The starting design was a 126-residue nanobody against a FixH family protein from an Anaerolineales bacterium, modelled with its CDRs and part of its framework lying across the target's strands and an adjoining loop.

Target: MKRIVFILLLLLVVGCRQSQQEETGGTADLTIELLAPLQPTMDGSSEMSVRVTDAAGAPVNDASLSIKGDMTHAGMMPVLADASGGEDGLYTFPFAWTMTGDWIVTVRATLPDDTWAEQQFDLTVK

Starting design: QVQLVESGGGLVQAGGSLRLSCAASGNDFKNYAVGWYRQTPGSQRELVATIVRFGKNFAGNTNYVDSVKGRFTISGDNAKNTVYLQMSSLKPEDTAVYYCNLQRIFADSFGGDDYWGQGTQVTVSS

A model of the two together, with the target as the first chain:
């Protein structure tokens, strides 16, 4: 007798917390780490490196990355980049530092099932 | 071919509200920045607000010039392929032509896509 299915239905009533989590952000349990540049310059290398790992610390290679760089004050349009096809969880891609000052870099990693995680990094561009 | 069409401008009394719309064809805003700019005669266009679409969603960080913070809100509707500027508590100094801009800067050349709408006039009478 397969009575386990009826217990799963009762647990869905408590799922109101799960729908709240979907509204506030992504559902992917990923760690996103900015490896370079940690001290960007306008006339230096225009390349960023990011690592993505799962909850077990294993590399994640099948994410689609979306990157936005904003200054901490208004006055410029965001600078954008994408990346895909990680190697050992590493994604390396071009990025343009268009002004000196304090920036917020937002990295979103989206998995093939459309779940995602997001991390912000504070950087100073010299 | 990308086309941006602004609408929603007009004459309004000080303290009033308007909602500007920027409808796109030939581009769905995916991985682009959208900016609202404004211009008075004899001046350069001034950035007012920005929003970014990451993949399927408009991303969290929106940015505003200080003179409109708390009064203007930028938002997007993917289903209508449209970005909005909700303007509240309007002042005579908000009188300008408002332009929608769609932009992506390429890191390897500092060039990129840069598309403008025709503009919509906002006139705030005292």
């Amino acid at each position: 007798m397969k009575r386990i299915v009826f217990i799963l239905l009762l647990l869905l009533v408590v799922g109101c917390r799960q729908s709240q989590q979907e509204e506030t952000g992504g559902t992917a349990d990923l760690t996103i780490e900015l490896l370079a540049p940690l001290q960007p310059t306008m006339d230096g290398s225009s390349e960023m490196s990011v690592r993505v790992t799962d909850a077990a610390g294993a590399p994640v290679n099948d994410a689609s990355l979306s990157i936005k760089g904003d200054m901490t004050h208004a006055g410029m349009m965001p600078v954008l980049a994408d990346a895909s096809g990680g190697e050992d969880g590493l994604y390396t891609f071009p990025f343009a530092w268009t002004m000196t000052g304090d920036w917020i870099v937002t990295v979103r990693a989206t998995l093939p099932d459309d779940t995602w995680a997001e991390q912000q990094f504070d950087l100073t561009v010299k | 071919q990308v086309q941006l069409v602004e609408s929603g401008g007009g004459l309004v009394q000080a303290g009033g509200s308007l909602r500007l719309s920027c409808a796109a064809s030939g581009n769905d805003f995916k991985n682009y920045a959208v900016g609202w700019y404004r211009q008075t005669p004899g001046s350069q266009r001034e950035l007012v607000a920005t929003i970014v679409r990451f993949g399927k969603n408009f991303a969290g960080n929106t940015n505003y010039v200080d003179s409109v913070k708390g009064r203007f809100t930028i938002s997007g509707d993917n289903a209508k392929n449209t970005v909005y500027l909700q303007m509240s508590s309007l002042k005579p100094e908000d009188t300008a032509v408002y332009y929608c801009n769609l932009q992506r800067i390429f890191a390897d050349s500092f060039g990129g896509d840069d598309y403008w709408g025709q503009g919509t006039q906002v006139t705030v009478s005292s």

Numbering is sequential along each chain, not by an antibody scheme. The binder's Tyr37, Leu47, Thr50 and Gln103 gathered around the target loop from Gly75 to Pro78, while CDR2 covered target Ser66 to Lys68 and CDR3 reached Leu80, Asp82 and Pro94 to Ala96. All structures and binding effects were computed, not measured.

The first design carried N57R, at a CDR2 asparagine that grazed target Arg108 and Trp116. With it installed, the nanobody was predicted to be an inferior binder. No reliable pose emerged, though an arginine near target Arg108 may have met charge repulsion.

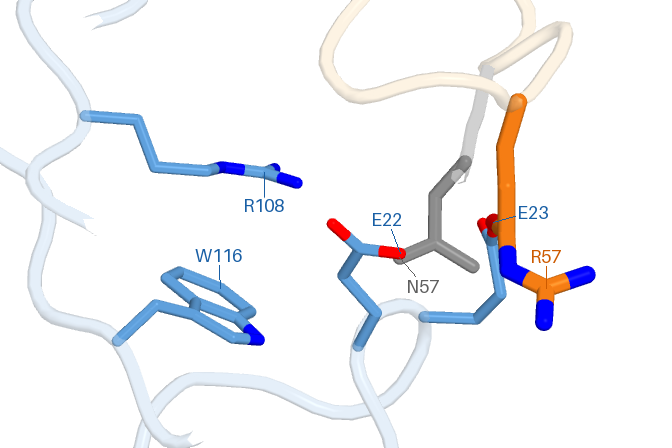
N57R near target Glu22, Glu23, Arg108 and Trp116, with the old side chain gray, the new one orange and target residues blue. Here and below, any dashes link polar atoms that lie close in one sampled model; the description keeps to bonds found in a majority of the models.

In V34L/F110A, binder Val34 had only brushed target Met77, and Phe110 had no consistent partner. The result was computed to bind about as tightly as the incumbent and was not kept. Leu34 remained marginal to the interface. Binder Asn31 gained hydrogen bonds to target Ser66 and Asp82, perhaps offsetting packing lost at Leu80 and Ala96.

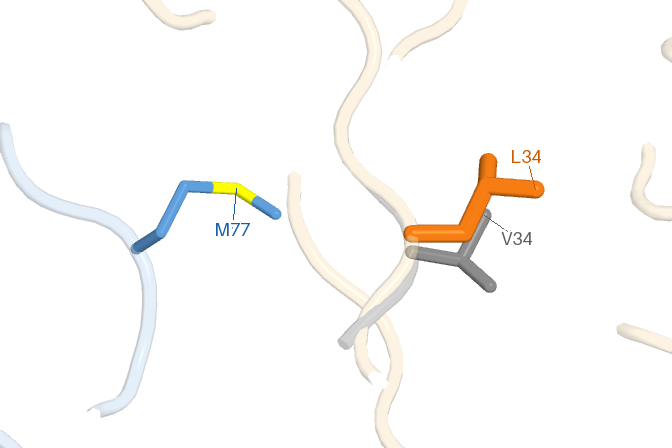
V34L beside target Met77.

V52M/R104H replaced a valine resting on target Lys68, Pro78 and Leu80 and an arginine that touched Leu80 and formed a salt bridge with Asp82. Predicted binding deteriorated sharply. The binder could not be placed with confidence; methionine may have crowded the site, but the two effects were not separated.

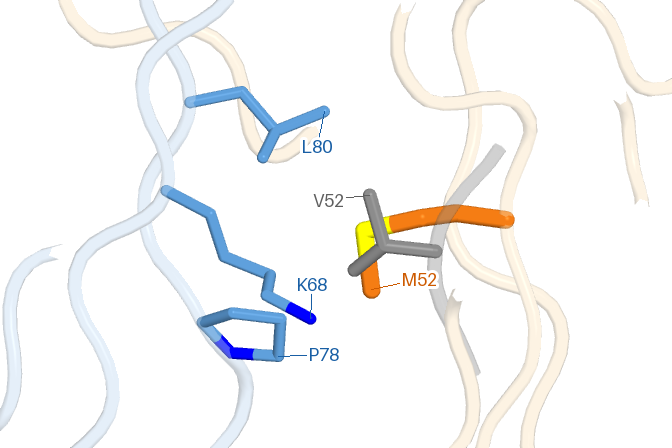
V52M with target Lys68, Pro78 and Leu80.

Y32F/G35R changed CDR1 residues that skimmed target Leu80 and Met77, respectively. Swapped into the incumbent, the pair severely impaired modelled binding. There was no dependable pose, possibly because arginine could not fit where glycine had left room for the target loop.

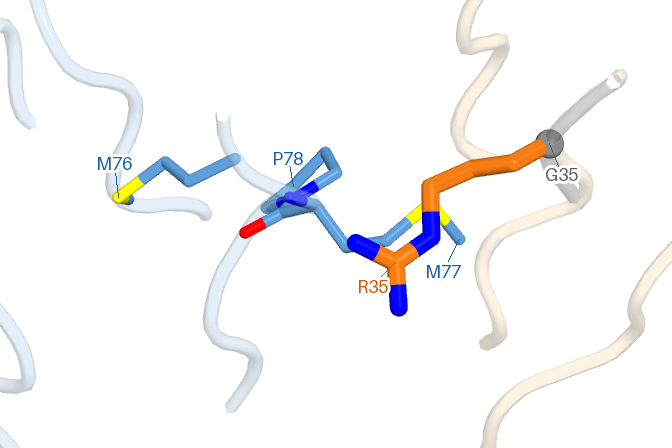
G35R laid onto the earlier pose, with target Met76, Met77 and Pro78.

V52A/F54T shrank both the valine over target Lys68, Pro78 and Leu80 and the phenylalanine over Ser66, Ile67, Lys68 and Arg108. With these mutations, the binder was expected to be far inferior. Its placement was uncertain, and the loss of the broad aromatic ring was a plausible cause.

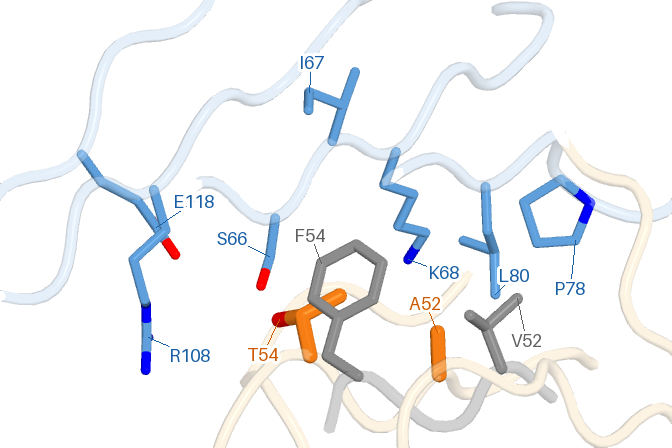
V52A/F54T with target Ser66, Ile67, Lys68, Pro78, Leu80, Arg108 and Glu118.

V52A/G55A combined the same valine mutation with one at a CDR2 glycine that lacked a lasting contact. This design was predicted to bind much more tightly and became the incumbent. In a shifted pose, Ala52 kept only target Leu80 and Ala55 met Arg108. Binder Phe54 added target Thr106 and binder Asn61 gained a hydrogen bond to Lys68, while contacts with target Asp114, Asp70 and Phe95 disappeared. The alanines may together have let CDR2 settle more snugly, which pointed to F54T as the preceding design's liability.

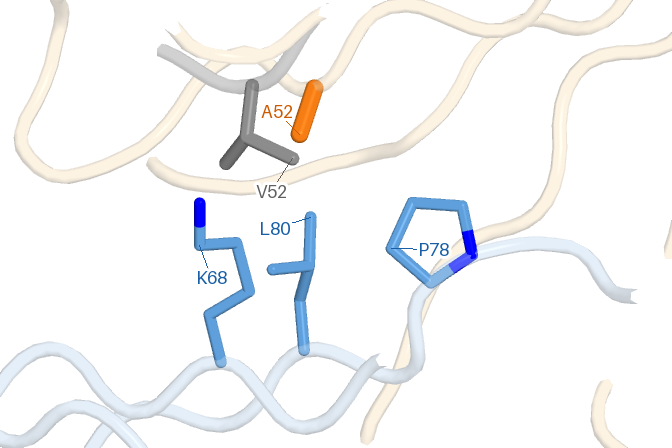
V52A with target Lys68, Pro78 and Leu80.

Next came N31T/F106Y. Binder Asn31 lay against target Leu80 and hydrogen-bonded to Asp82, while binder Phe106 lightly touched both. Computed binding deteriorated. Thr31 preserved the old contacts, Tyr106 grazed target Pro94, and binder Leu47 lost Met77, small differences that did not clearly explain the decline.

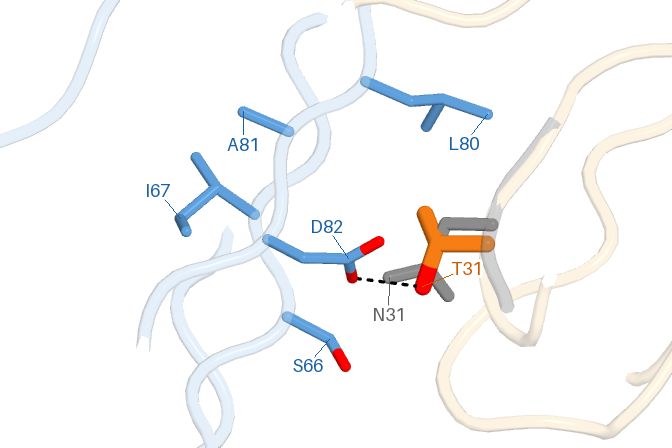
N31T with target Ser66, Ile67, Leu80, Ala81 and Asp82.

F54H/F106L replaced the ring spanning target Ser66, Ile67, Lys68, Thr106 and Arg108, along with the one skimming Leu80 and Asp82. The change greatly impaired predicted binding. The pose moved, His54 retained just Ser66 and Lys68, and Leu106 scarcely reached Leu80. As with threonine, a smaller, more polar residue at binder position 54 seemed a poor cover for this patch, although F106L may have contributed.

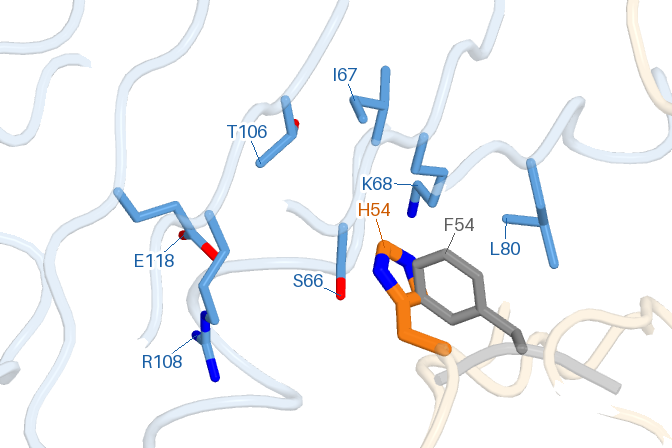
F54H with target Ser66, Ile67, Lys68, Leu80, Thr106, Arg108 and Glu118.

Y32P altered a CDR1 tyrosine in glancing contact with target Leu80. With proline installed, the binder was modelled as far inferior. The glancing contact survived, but binder Leu47 came off target Met77. Proline restricts the backbone and lacks an amide hydrogen, so it may have distorted CDR1.

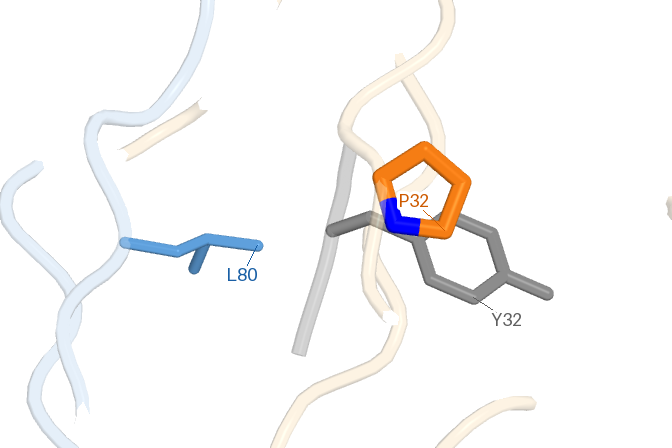
Y32P beside target Leu80.

N31D/I105P changed the asparagine contacting target Leu80 and Asp82 and a CDR3 isoleucine lying on Val79 and Leu80. The resulting design was a tighter binder in the prediction and became the incumbent. Pro105 sat against target Leu80, Ala81 and Asp82, and neighbouring Phe106 gained packing with Val79 and backbone-to-backbone hydrogen bonds with Leu80 and Asp82. Binder Leu47 lost Met77, and Phe110 lost Ala96. Proline may have shaped CDR3 to pair with the target strand, outweighing the like charges of binder Asp31 and target Asp82, but neither mutation was tested alone.

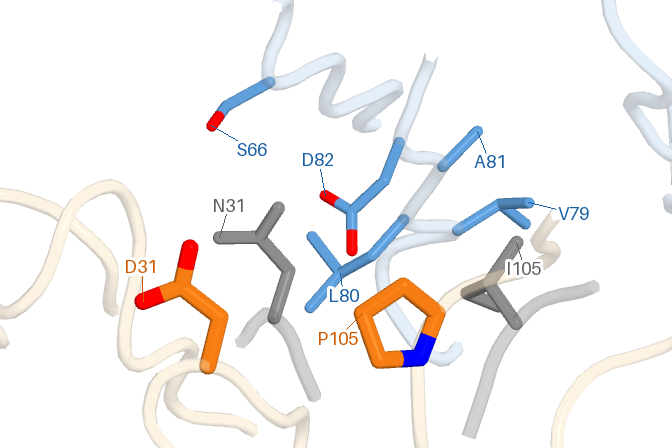
N31D/I105P with target Ser66, Val79, Leu80, Ala81 and Asp82.

Q103D replaced the CDR3 glutamine resting against target Met77. Predicted binding deteriorated steeply. Asp103 still touched Met77, but the pose shifted, and binder Tyr37, Leu47 and Thr50 lost target Met77, Met76 and Pro78, respectively. A short, charged side chain probably suited this nonpolar loop poorly.

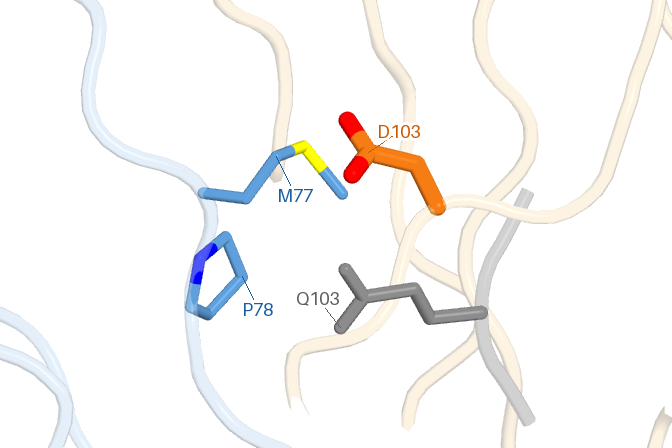
Q103D with target Met77 and Pro78.

R104Q removed a CDR3 arginine that by then had no stable target contact. Swapped into the incumbent, it boosted computed binding and was carried forward. Gln104 had no stable partner either, so contacts did not explain the gain.

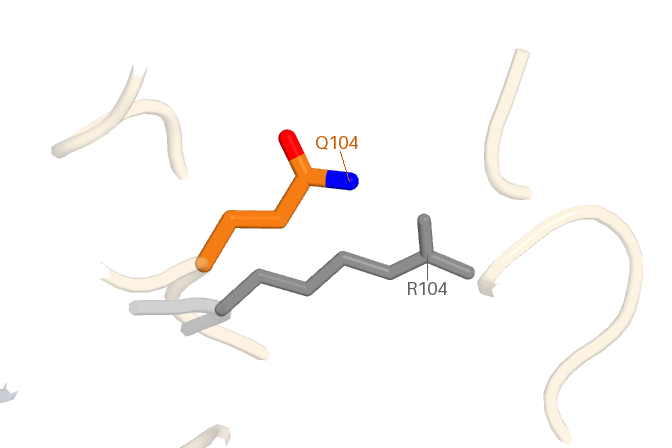
R104Q, with no target residue near enough to draw.

V34T put a hydroxyl on the CDR1 residue at the fringe of target Met77. With it, the binder was predicted to be far inferior. Thr34 still brushed Met77, but binder Pro105 lost target Ala81 and Asp82. Since leucine had been tolerated, this position may need a hydrophobic side chain to support the binding loops from within.

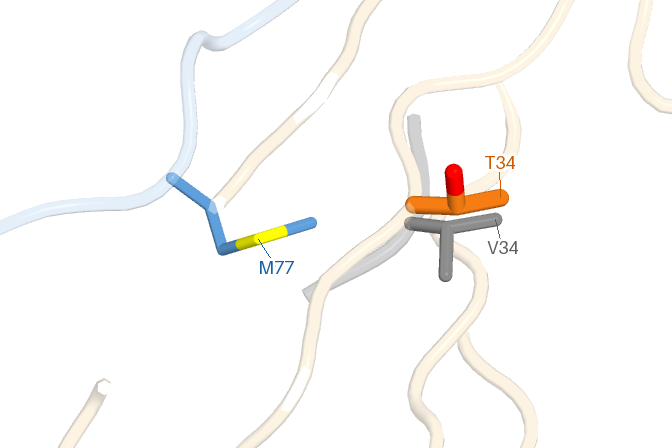
V34T beside target Met77, with the old binder laid onto the new pose.

A33E/F106Y changed the alanine on target Pro78 and the phenylalanine that covered Val79, Ala81 and Pro94 to Ala96 while pairing with the strand's backbone. This design was expected to bind much more loosely than the incumbent. It adopted a different pose, with Glu33 at target Pro37, Leu38 and Gln39, and Tyr106 at target Leu34, Leu38, Phe121 and Leu123. Added bulk and polarity at either nonpolar contact could have disfavored the original site.

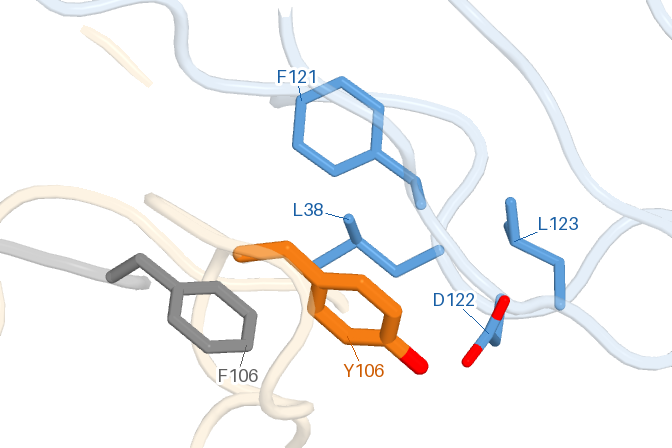
F106Y with target Leu38, Phe121, Asp122 and Leu123, the old binder laid onto the new pose.

G35Y/A107N enlarged the glycine near target Met77 and an alanine that grazed Asp82 and Pro94. Modelled binding deteriorated greatly. The pose shifted, Tyr35 met target Ala96 and Thr98, and Asn107 found no steady partner. Binder Ala33, Tyr37 and Leu47 lost contacts with the target loop, suggesting that tyrosine, like arginine before it, took up space the loop needed.

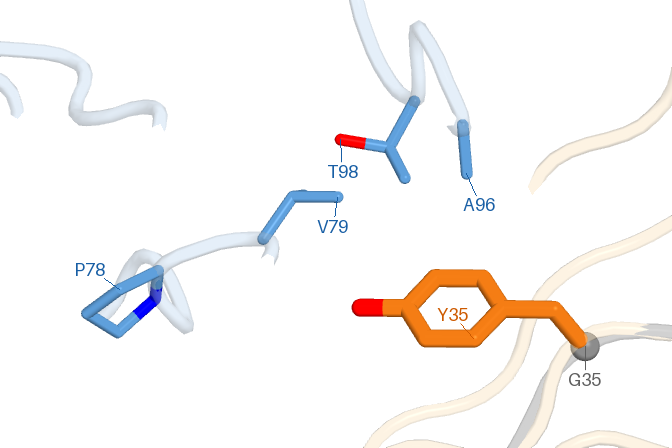
G35Y with target Pro78, Val79, Ala96 and Thr98, the old binder laid onto the new pose.

The best design overall carried N31D/V52A/G55A/R104Q/I105P. It was predicted to bind far better than the start, through a confidently modelled interface.

Final design: QVQLVESGGGLVQAGGSLRLSCAASGNDFKDYAVGWYRQTPGSQRELVATIARFAKNFAGNTNYVDSVKGRFTISGDNAKNTVYLQMSSLKPEDTAVYYCNLQQPFADSFGGDDYWGQGTQVTVSS

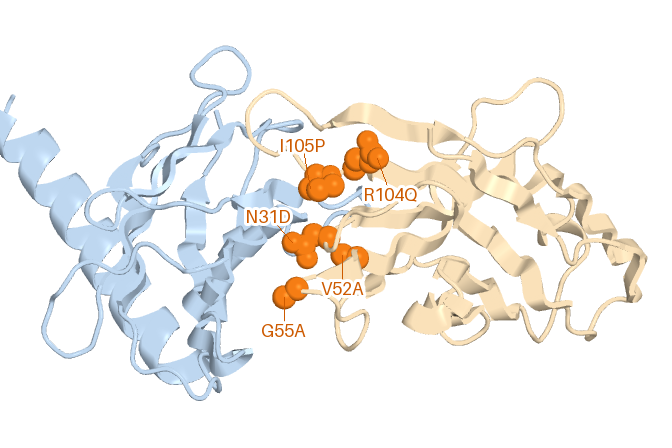
The final complex, with the target pale blue, the binder pale orange and side chains that differ from the start as orange spheres.

The predictions favored a binder that held three patches. Around the target's Gly75 to Pro78 loop, they favored uncharged packing from binder Ala33, Tyr37, Leu47, Thr50 and Gln103, with glycine at 35 and a hydrophobic residue at 34. Over target Ser66 to Lys68, Thr106 and Arg108, they favored a large aromatic ring at binder position 54, small alanines at 52 and 55, and a hydrogen bond from Asn61. Along target Val79 to Asp82, they favored binder Pro105 beside Phe106, which paired with the strand's backbone and reached Pro94 to Ala96, while binder Lys30 formed a salt bridge with Asp82 and glutamine outdid arginine at 104. The binder changes to avoid were proline at 32, threonine at 34 and aspartate at 103 and, on the evidence of paired mutations only, bulk at 33, 35 or 52 and replacement of either Phe54 or Phe106.